Client: A phenylalanine sits on a helix of my target, a DUF2384 domain-containing protein, and several binder side chains gather around it. What does this site ask of a minibinder?

The target sequence is: MVQILCSHEDIMNDGSAEAIPAFGRDFEAFLSFLGGAAAPTILSPRRFCLLLSMDLQALAAAAHVHRNTISRAPAAESVQRYLRDAVRILRIGTEIAGSVEKSLFWFKNSPLPVFDYKSAQTMVSEGRTDDLVRYLLSLDAGFAG

The 84-residue starting binder is: MSAEEIRAEYKRRGEAFVARLSRALAGGEIIDPPAVQAELDRLFVDFFERSKDKPGYLRELRAAMKINIDLMYRANQLFVKYPQ

Folding the sequences together gives this model.
């Protein structure tokens, strides 16, 4: 069983899942998939769950909302703030990893030693997105401290 | 050892591990996915602990993060190809 390493498999078309485009380096295609065609962009919790191999309860826990908030009010600010924070991290992860698919995998599965080996997903859930953004951007600045 | 040398060693060890995993799975061996995750984590943690106080650490960490992502992704694709 590939439970620990499976999150990307569940996202990639497995015959029972909705067809997911291959995004590659095209982060804007990824955003369009999450937000659809409408403006202003409202990010889809359902598509986010599909991409991250999460069920509704897991997203509710991560965003600190009741699952009814997600199902009944997906555009609620509390839900959208969590999704926007995750997207901020995924964009930086795409630049590091070289593809959206690898960034998604990293977000869920890769430990961050400087943050007590928490995943990026855990950091966002704990409300520490700004700390993580600052850290990741410092790596691009090229200065050791 | 410099941070760059530690990162290069990490890459070499990680790639060797994934190559062995590929051969074992292709040969029909049943391999526990959590054990693979644990070994890849151990290799990355070893890089971090050995390099974190050395000059150039942040640049090498960024490179090592990309290597870690690539290794874990490749291992995942192997388990897709060879379901347990």
């Amino acid at each position: 069983m590939v439970q620990i390493l499976c999150s990307h498999e569940d996202i990639m078309n497995d015959g029972s899942a909705e067809a997911i485009p291959a995004f590659g380096r095209d982060f804007e295609a990824f955003l369009s998939f999450l937000g659809g065609a409408a403006a202003p962009t409202i990010l889809s919790p359902r598509r986010f769950c599909l991409l991250l191999s999460m069920d509704l309860q897991a997203l509710a826990a991560a965003a600190h909302v009741h699952r009814n908030t997600i199902s009944r009010a997906p555009a609620a600010e509390s839900v959208q703030r969590y999704l926007r924070d995750a997207v901020r991290i995924l964009r930086i992860g795409t630049e590091i990893a070289g593809s959206v698919e690898k960034s998604l995998f990293w977000f869920k599965n890769s430990p961050l030693p400087v943050f007590d080996y928490k995943s990026a997903q855990t950091m966002v859930s704990e409300g520490r997105t700004d700390d993580l953004v600052r850290y990741l951007l410092s790596l691009d600045a090229g200065f050791a401290g | 050892m410099s941070a760059e040398e530690i990162r290069a060693e990490y890459k070499r060890r990680g790639e060797a591990f994934v190559a062995r995993l590929s051969r074992a799975l292709a040969g029909g061996e049943i391999i526990d996915p959590p054990a693979v995750q644990a070994e890849l984590d151990r290799l990355f943690v070893d890089f971090f602990e050995r390099s974190k106080d050395k000059p150039g650490y942040l640049r090498e960490l960024r490179a090592a993060m990309k290597i870690n992502i690539d290794l874990m992704y490749r291992a995942n694709q192997l388990f897709v190809k060879y379901p347990q």

Consultant: Binder helix 3 lies across that phenylalanine, F105, and the neighbouring target helices, while helix 2 meets the target loop from P111 to Y117. All structures and outcomes here come from computation, not experiment.

Client: The first step is E49I/M72G, in helices 2 and 3. How does it fare?

Consultant: It scores above the start and becomes the current lead. Binder I49 gives up the hydrogen bond to target Y117, and G72 only grazes target F105, where methionine packed. These losses don't explain the gain, and neither edit can be credited alone.

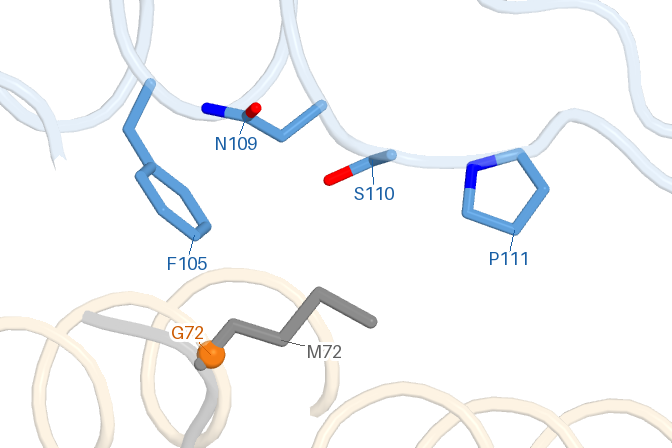
M72G near target F105 and N109, with the old side chain gray, the new residue orange and target residues blue. These views use one predicted model apiece and draw its polar contacts as dashes; the description keeps to bonds found in a majority of the models.

Client: What about R62I, in helix 3?

Consultant: It ranks lower. Isoleucine rests against target L139 and F143 but loses arginine's contact with I96 and its salt bridge to D140. That charge pairing probably matters.

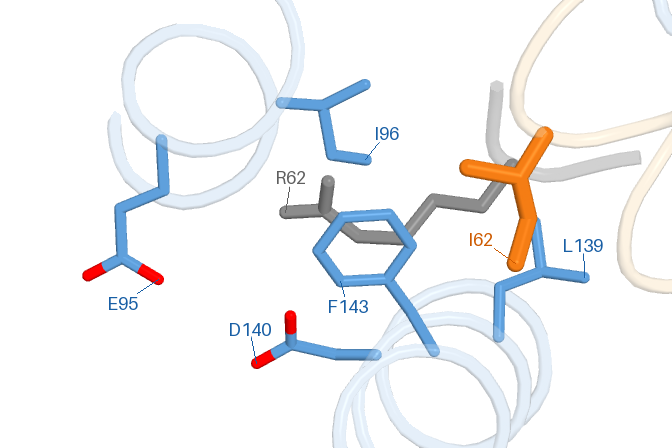
R62I beside target I96, L139, D140 and F143.

Client: And Q37V, in helix 2?

Consultant: Computed binding goes down. Glutamine brushes target V2 and P111, while valine makes no lasting contact. Its branching near the backbone may also suit a helix poorly.

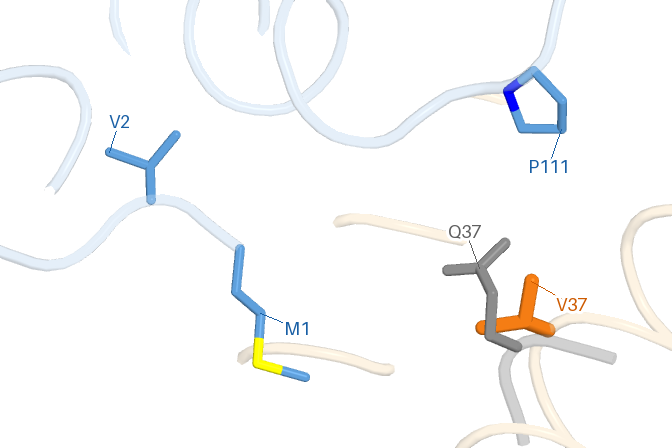
Q37V with target M1, V2 and P111.

Client: How does Q37I/N68R do, spanning both helices?

Consultant: It scores far below the current lead. I37 loses the same light contacts, and R68 skims target F105 and N109 through P111, where asparagine only brushed S110. Branching at 37 or crowding at 68 could be responsible.

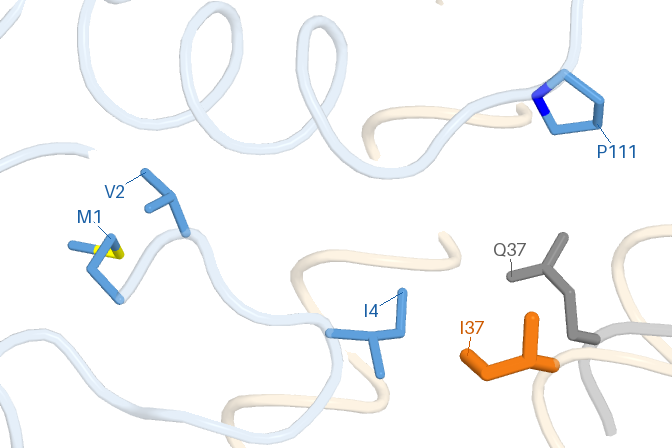
Q37I with target V2, I4 and P111.

Client: What happens with D41T, in helix 2?

Consultant: It ranks higher and is carried forward. Threonine keeps the contact with target P111 and adds Y117, while target P113 trades binder F48 for V45. A neutral side chain with a methyl group plausibly suits those rings better than a carboxylate.

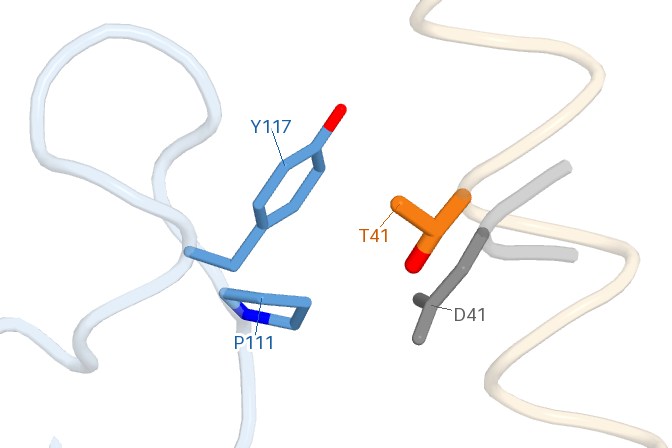
D41T beside target P111 and Y117.

Client: And R62E/I69A, both in helix 3?

Consultant: Computed binding goes down sharply, and the binder cannot be placed reliably. Glutamate would put a negative charge near target D140, and alanine would remove most of the bulk that I69 sets against target A97, K102 and W106. Either could hurt; this step cannot separate them.

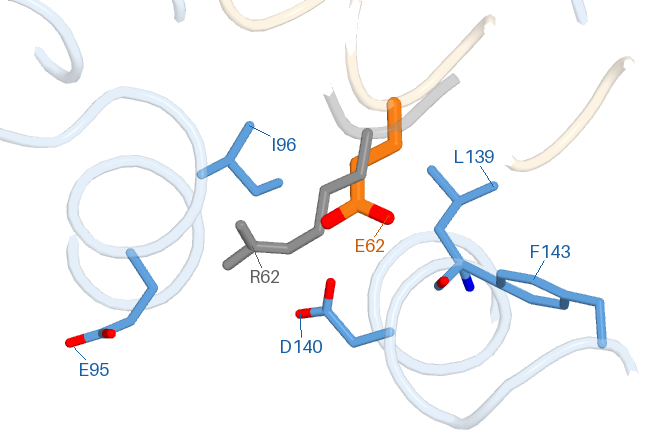
R62E with target I96, L139 and D140.

Client: What does G72L/Y73W do on that helix?

Consultant: The pair ranks lower. L72 restores packing against target F105, and W73 meets target E101, K102 and F105 as tyrosine did. Contacts even appear elsewhere, so they don't explain the drop; the combined bulk may fit awkwardly.

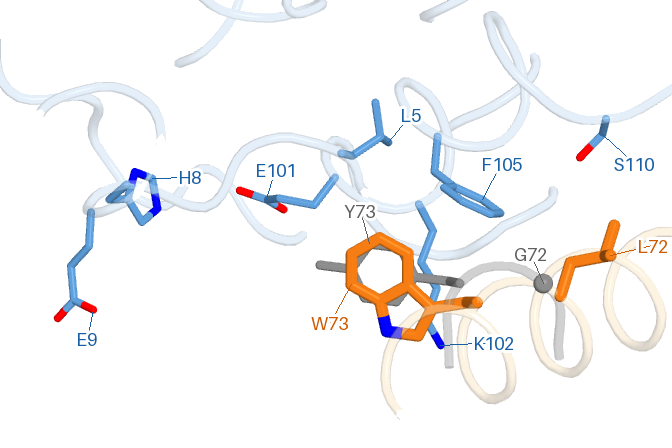
G72L/Y73W around target E101, K102 and F105.

Client: How about S51A/M65I, in helices 2 and 3?

Consultant: It scores about level, so the current lead stays. Position 51 has no stable target contact either way. Position 65 exchanges target I96 and L136 for L139, perhaps an even hydrophobic trade.

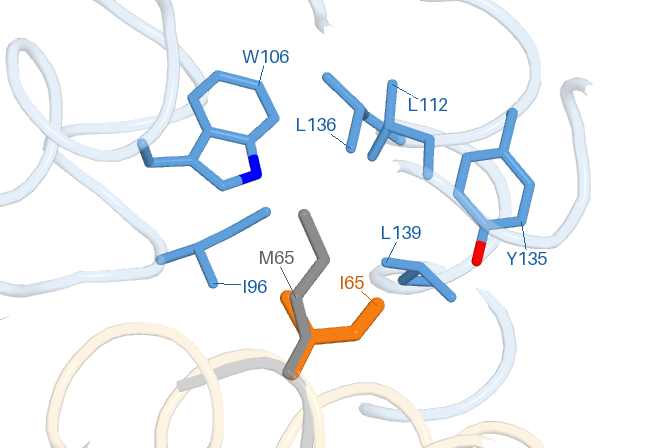
M65I among target I96, W106, L136 and L139.

Client: And Q77I, in helix 3?

Consultant: The ranking hardly moves. Glutamine only grazes target S7 and isoleucine finds no steady partner, which suggests a peripheral position.

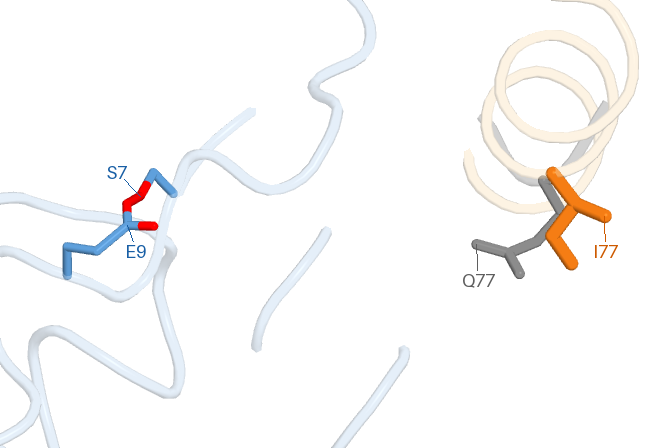
Q77I near target S7 and E9.

Client: What comes of F48R, in helix 2?

Consultant: Computed binding goes up, and the edit joins the current lead. Phenylalanine packed against target V114, whereas arginine only skims P113 and V114. The contacts don't account for the gain, though a polar side chain may suit this edge.

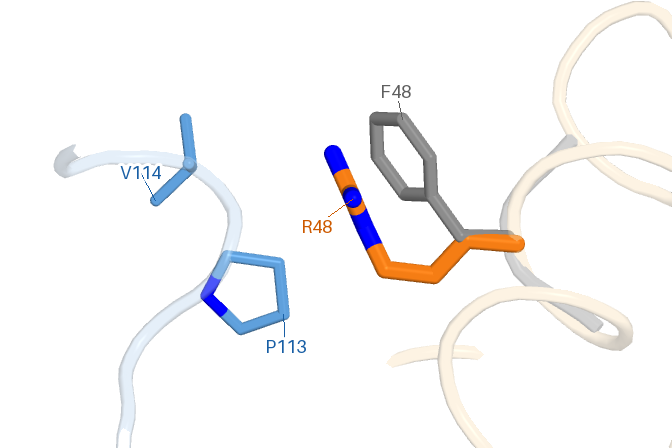
F48R beside target P113 and V114.

Client: Where does Q37Y land?

Consultant: About even with the current lead. In that design, Q37 hydrogen-bonds to the backbone of target N109 and lies against P111. Tyrosine meets target V2 instead, and binder R48 gains target P113, possibly offsetting contacts lost at target L5 and C6.

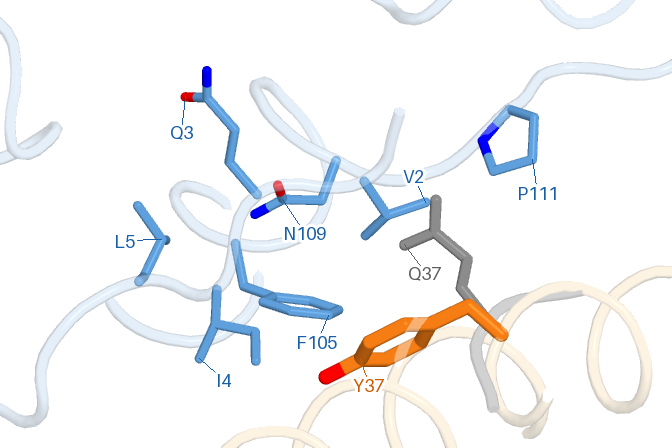
Q37Y with target V2, N109 and P111.

Client: And Y73I, in helix 3?

Consultant: It ranks far lower. Isoleucine still touches target K102 and F105 but loses E101, and the binder shifts, with M65 leaving target L136 and K66 leaving target I96. The tyrosine ring seems to help seat the helix.

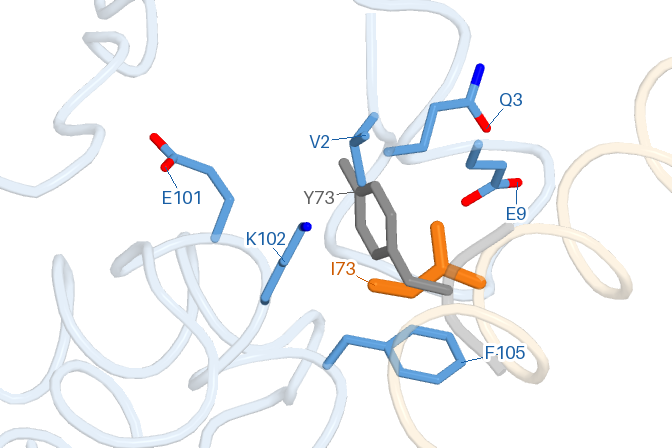
Y73I beside target E101, K102 and F105.

Client: What about F44N, in helix 2?

Consultant: Computed binding is essentially unchanged. Asparagine scarcely reaches target P113, which phenylalanine covered. Binder R48 now meets that proline and hydrogen-bonds to target Y135, which may compensate.

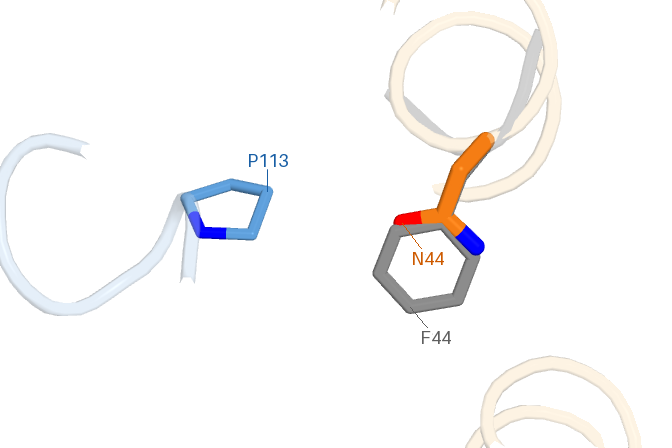
F44N next to target P113.

Client: How does K66W fare, in helix 3?

Consultant: It scores far below the current lead. Lysine lies along target I96 and A97. Tryptophan keeps A97 and hydrogen-bonds to its backbone but loses I96, while binder N76 loses target L5 and its bond to C6. A large rigid ring may fit worse than a flexible chain.

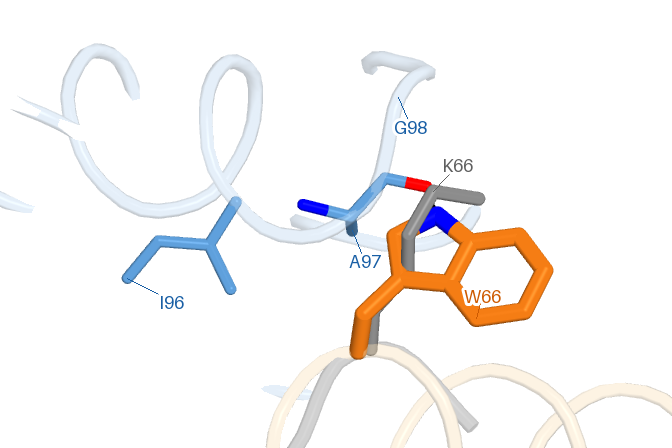
K66W with target I96, A97 and G98.

Client: And N76S, further along that helix?

Consultant: It ranks about the same. Serine keeps target F105 and picks up I4, giving up L5 and the backbone hydrogen bond to C6. That bond appears dispensable.

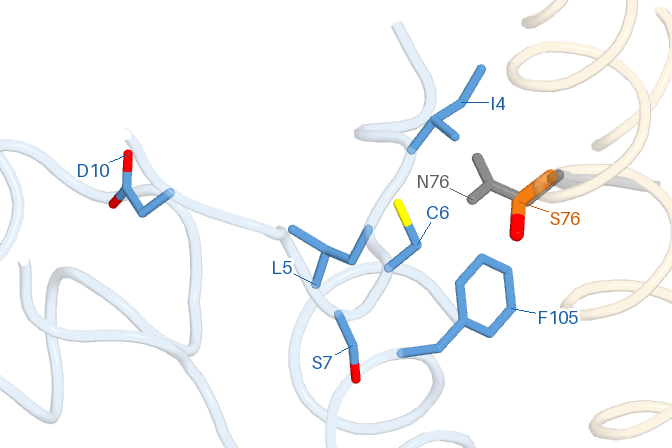
N76S among target I4, L5, C6 and F105.

Client: What does Q37F do?

Consultant: Computed binding holds steady. The ring replaces glutamine's contacts at target N109 and P111 with packing against V2, I4 and F105. As with tyrosine, new packing may repay the lost hydrogen bond.

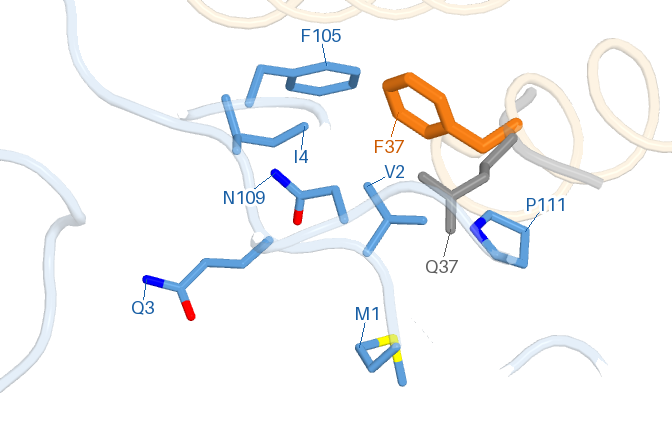
Q37F with target V2, I4, F105 and N109.

Client: And V45D/F79I, in helices 2 and 3?

Consultant: The pair scores on a par with the current lead. D45 loses target P113 but adds a hydrogen bond to Y117, while I79 loses phenylalanine's contact with target L5. The effects may cancel, or both may be small.

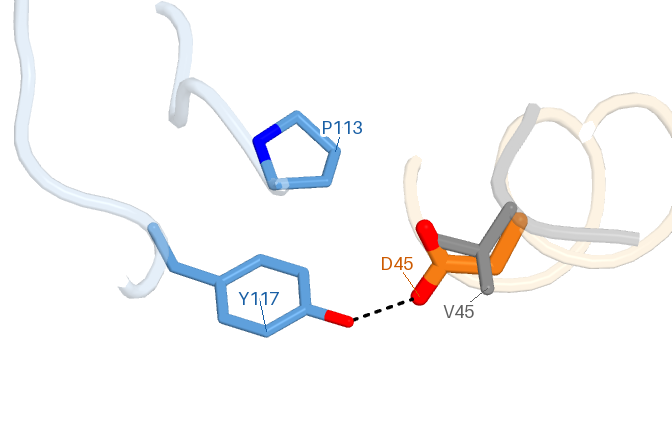
V45D beside target P113 and Y117.

Client: Which design ranks highest overall?

Consultant: The one carrying D41T/F48R/E49I/M72G. It scores far above the start, and its interface is predicted with confidence.

Its sequence is: MSAEEIRAEYKRRGEAFVARLSRALAGGEIIDPPAVQAELTRLFVDFRIRSKDKPGYLRELRAAMKINIDLGYRANQLFVKYPQ

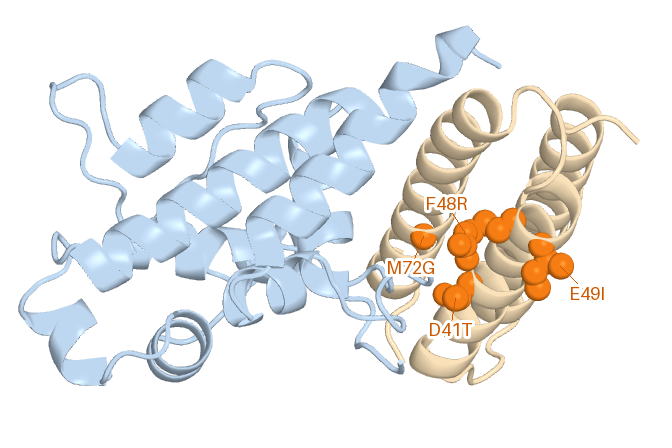
The whole final complex, with the target pale blue, the binder pale orange and side chains that differ from the start as orange spheres.

Client: So what does this target want from a binder?

Consultant: The predictions favor an interface carried by helix 3. That means arginine at 62 to pair with target D140, a flexible lysine at 66 along target I96 and A97, and tyrosine at 73 against target E101, K102 and F105. Hydrophobic side chains at 65 and 69 fill the space between, with methionine or isoleucine serving at 65. Binder D70 pairs with target K102, though neither it nor I69 is tested alone.

On helix 2, they favor threonine at 41 against target P111 and Y117, arginine over phenylalanine at 48, and glutamine or an aromatic ring at 37. I49 and G72 are supported only as a pair, while binder positions 44, 76 and 77 tolerate the replacements tried.

They disfavor valine at 37, isoleucine at 62 or 73, tryptophan at 66, and the combinations Q37I/N68R, R62E/I69A and G72L/Y73W. Added hydrophobic bulk is no dependable route to better predicted binding here.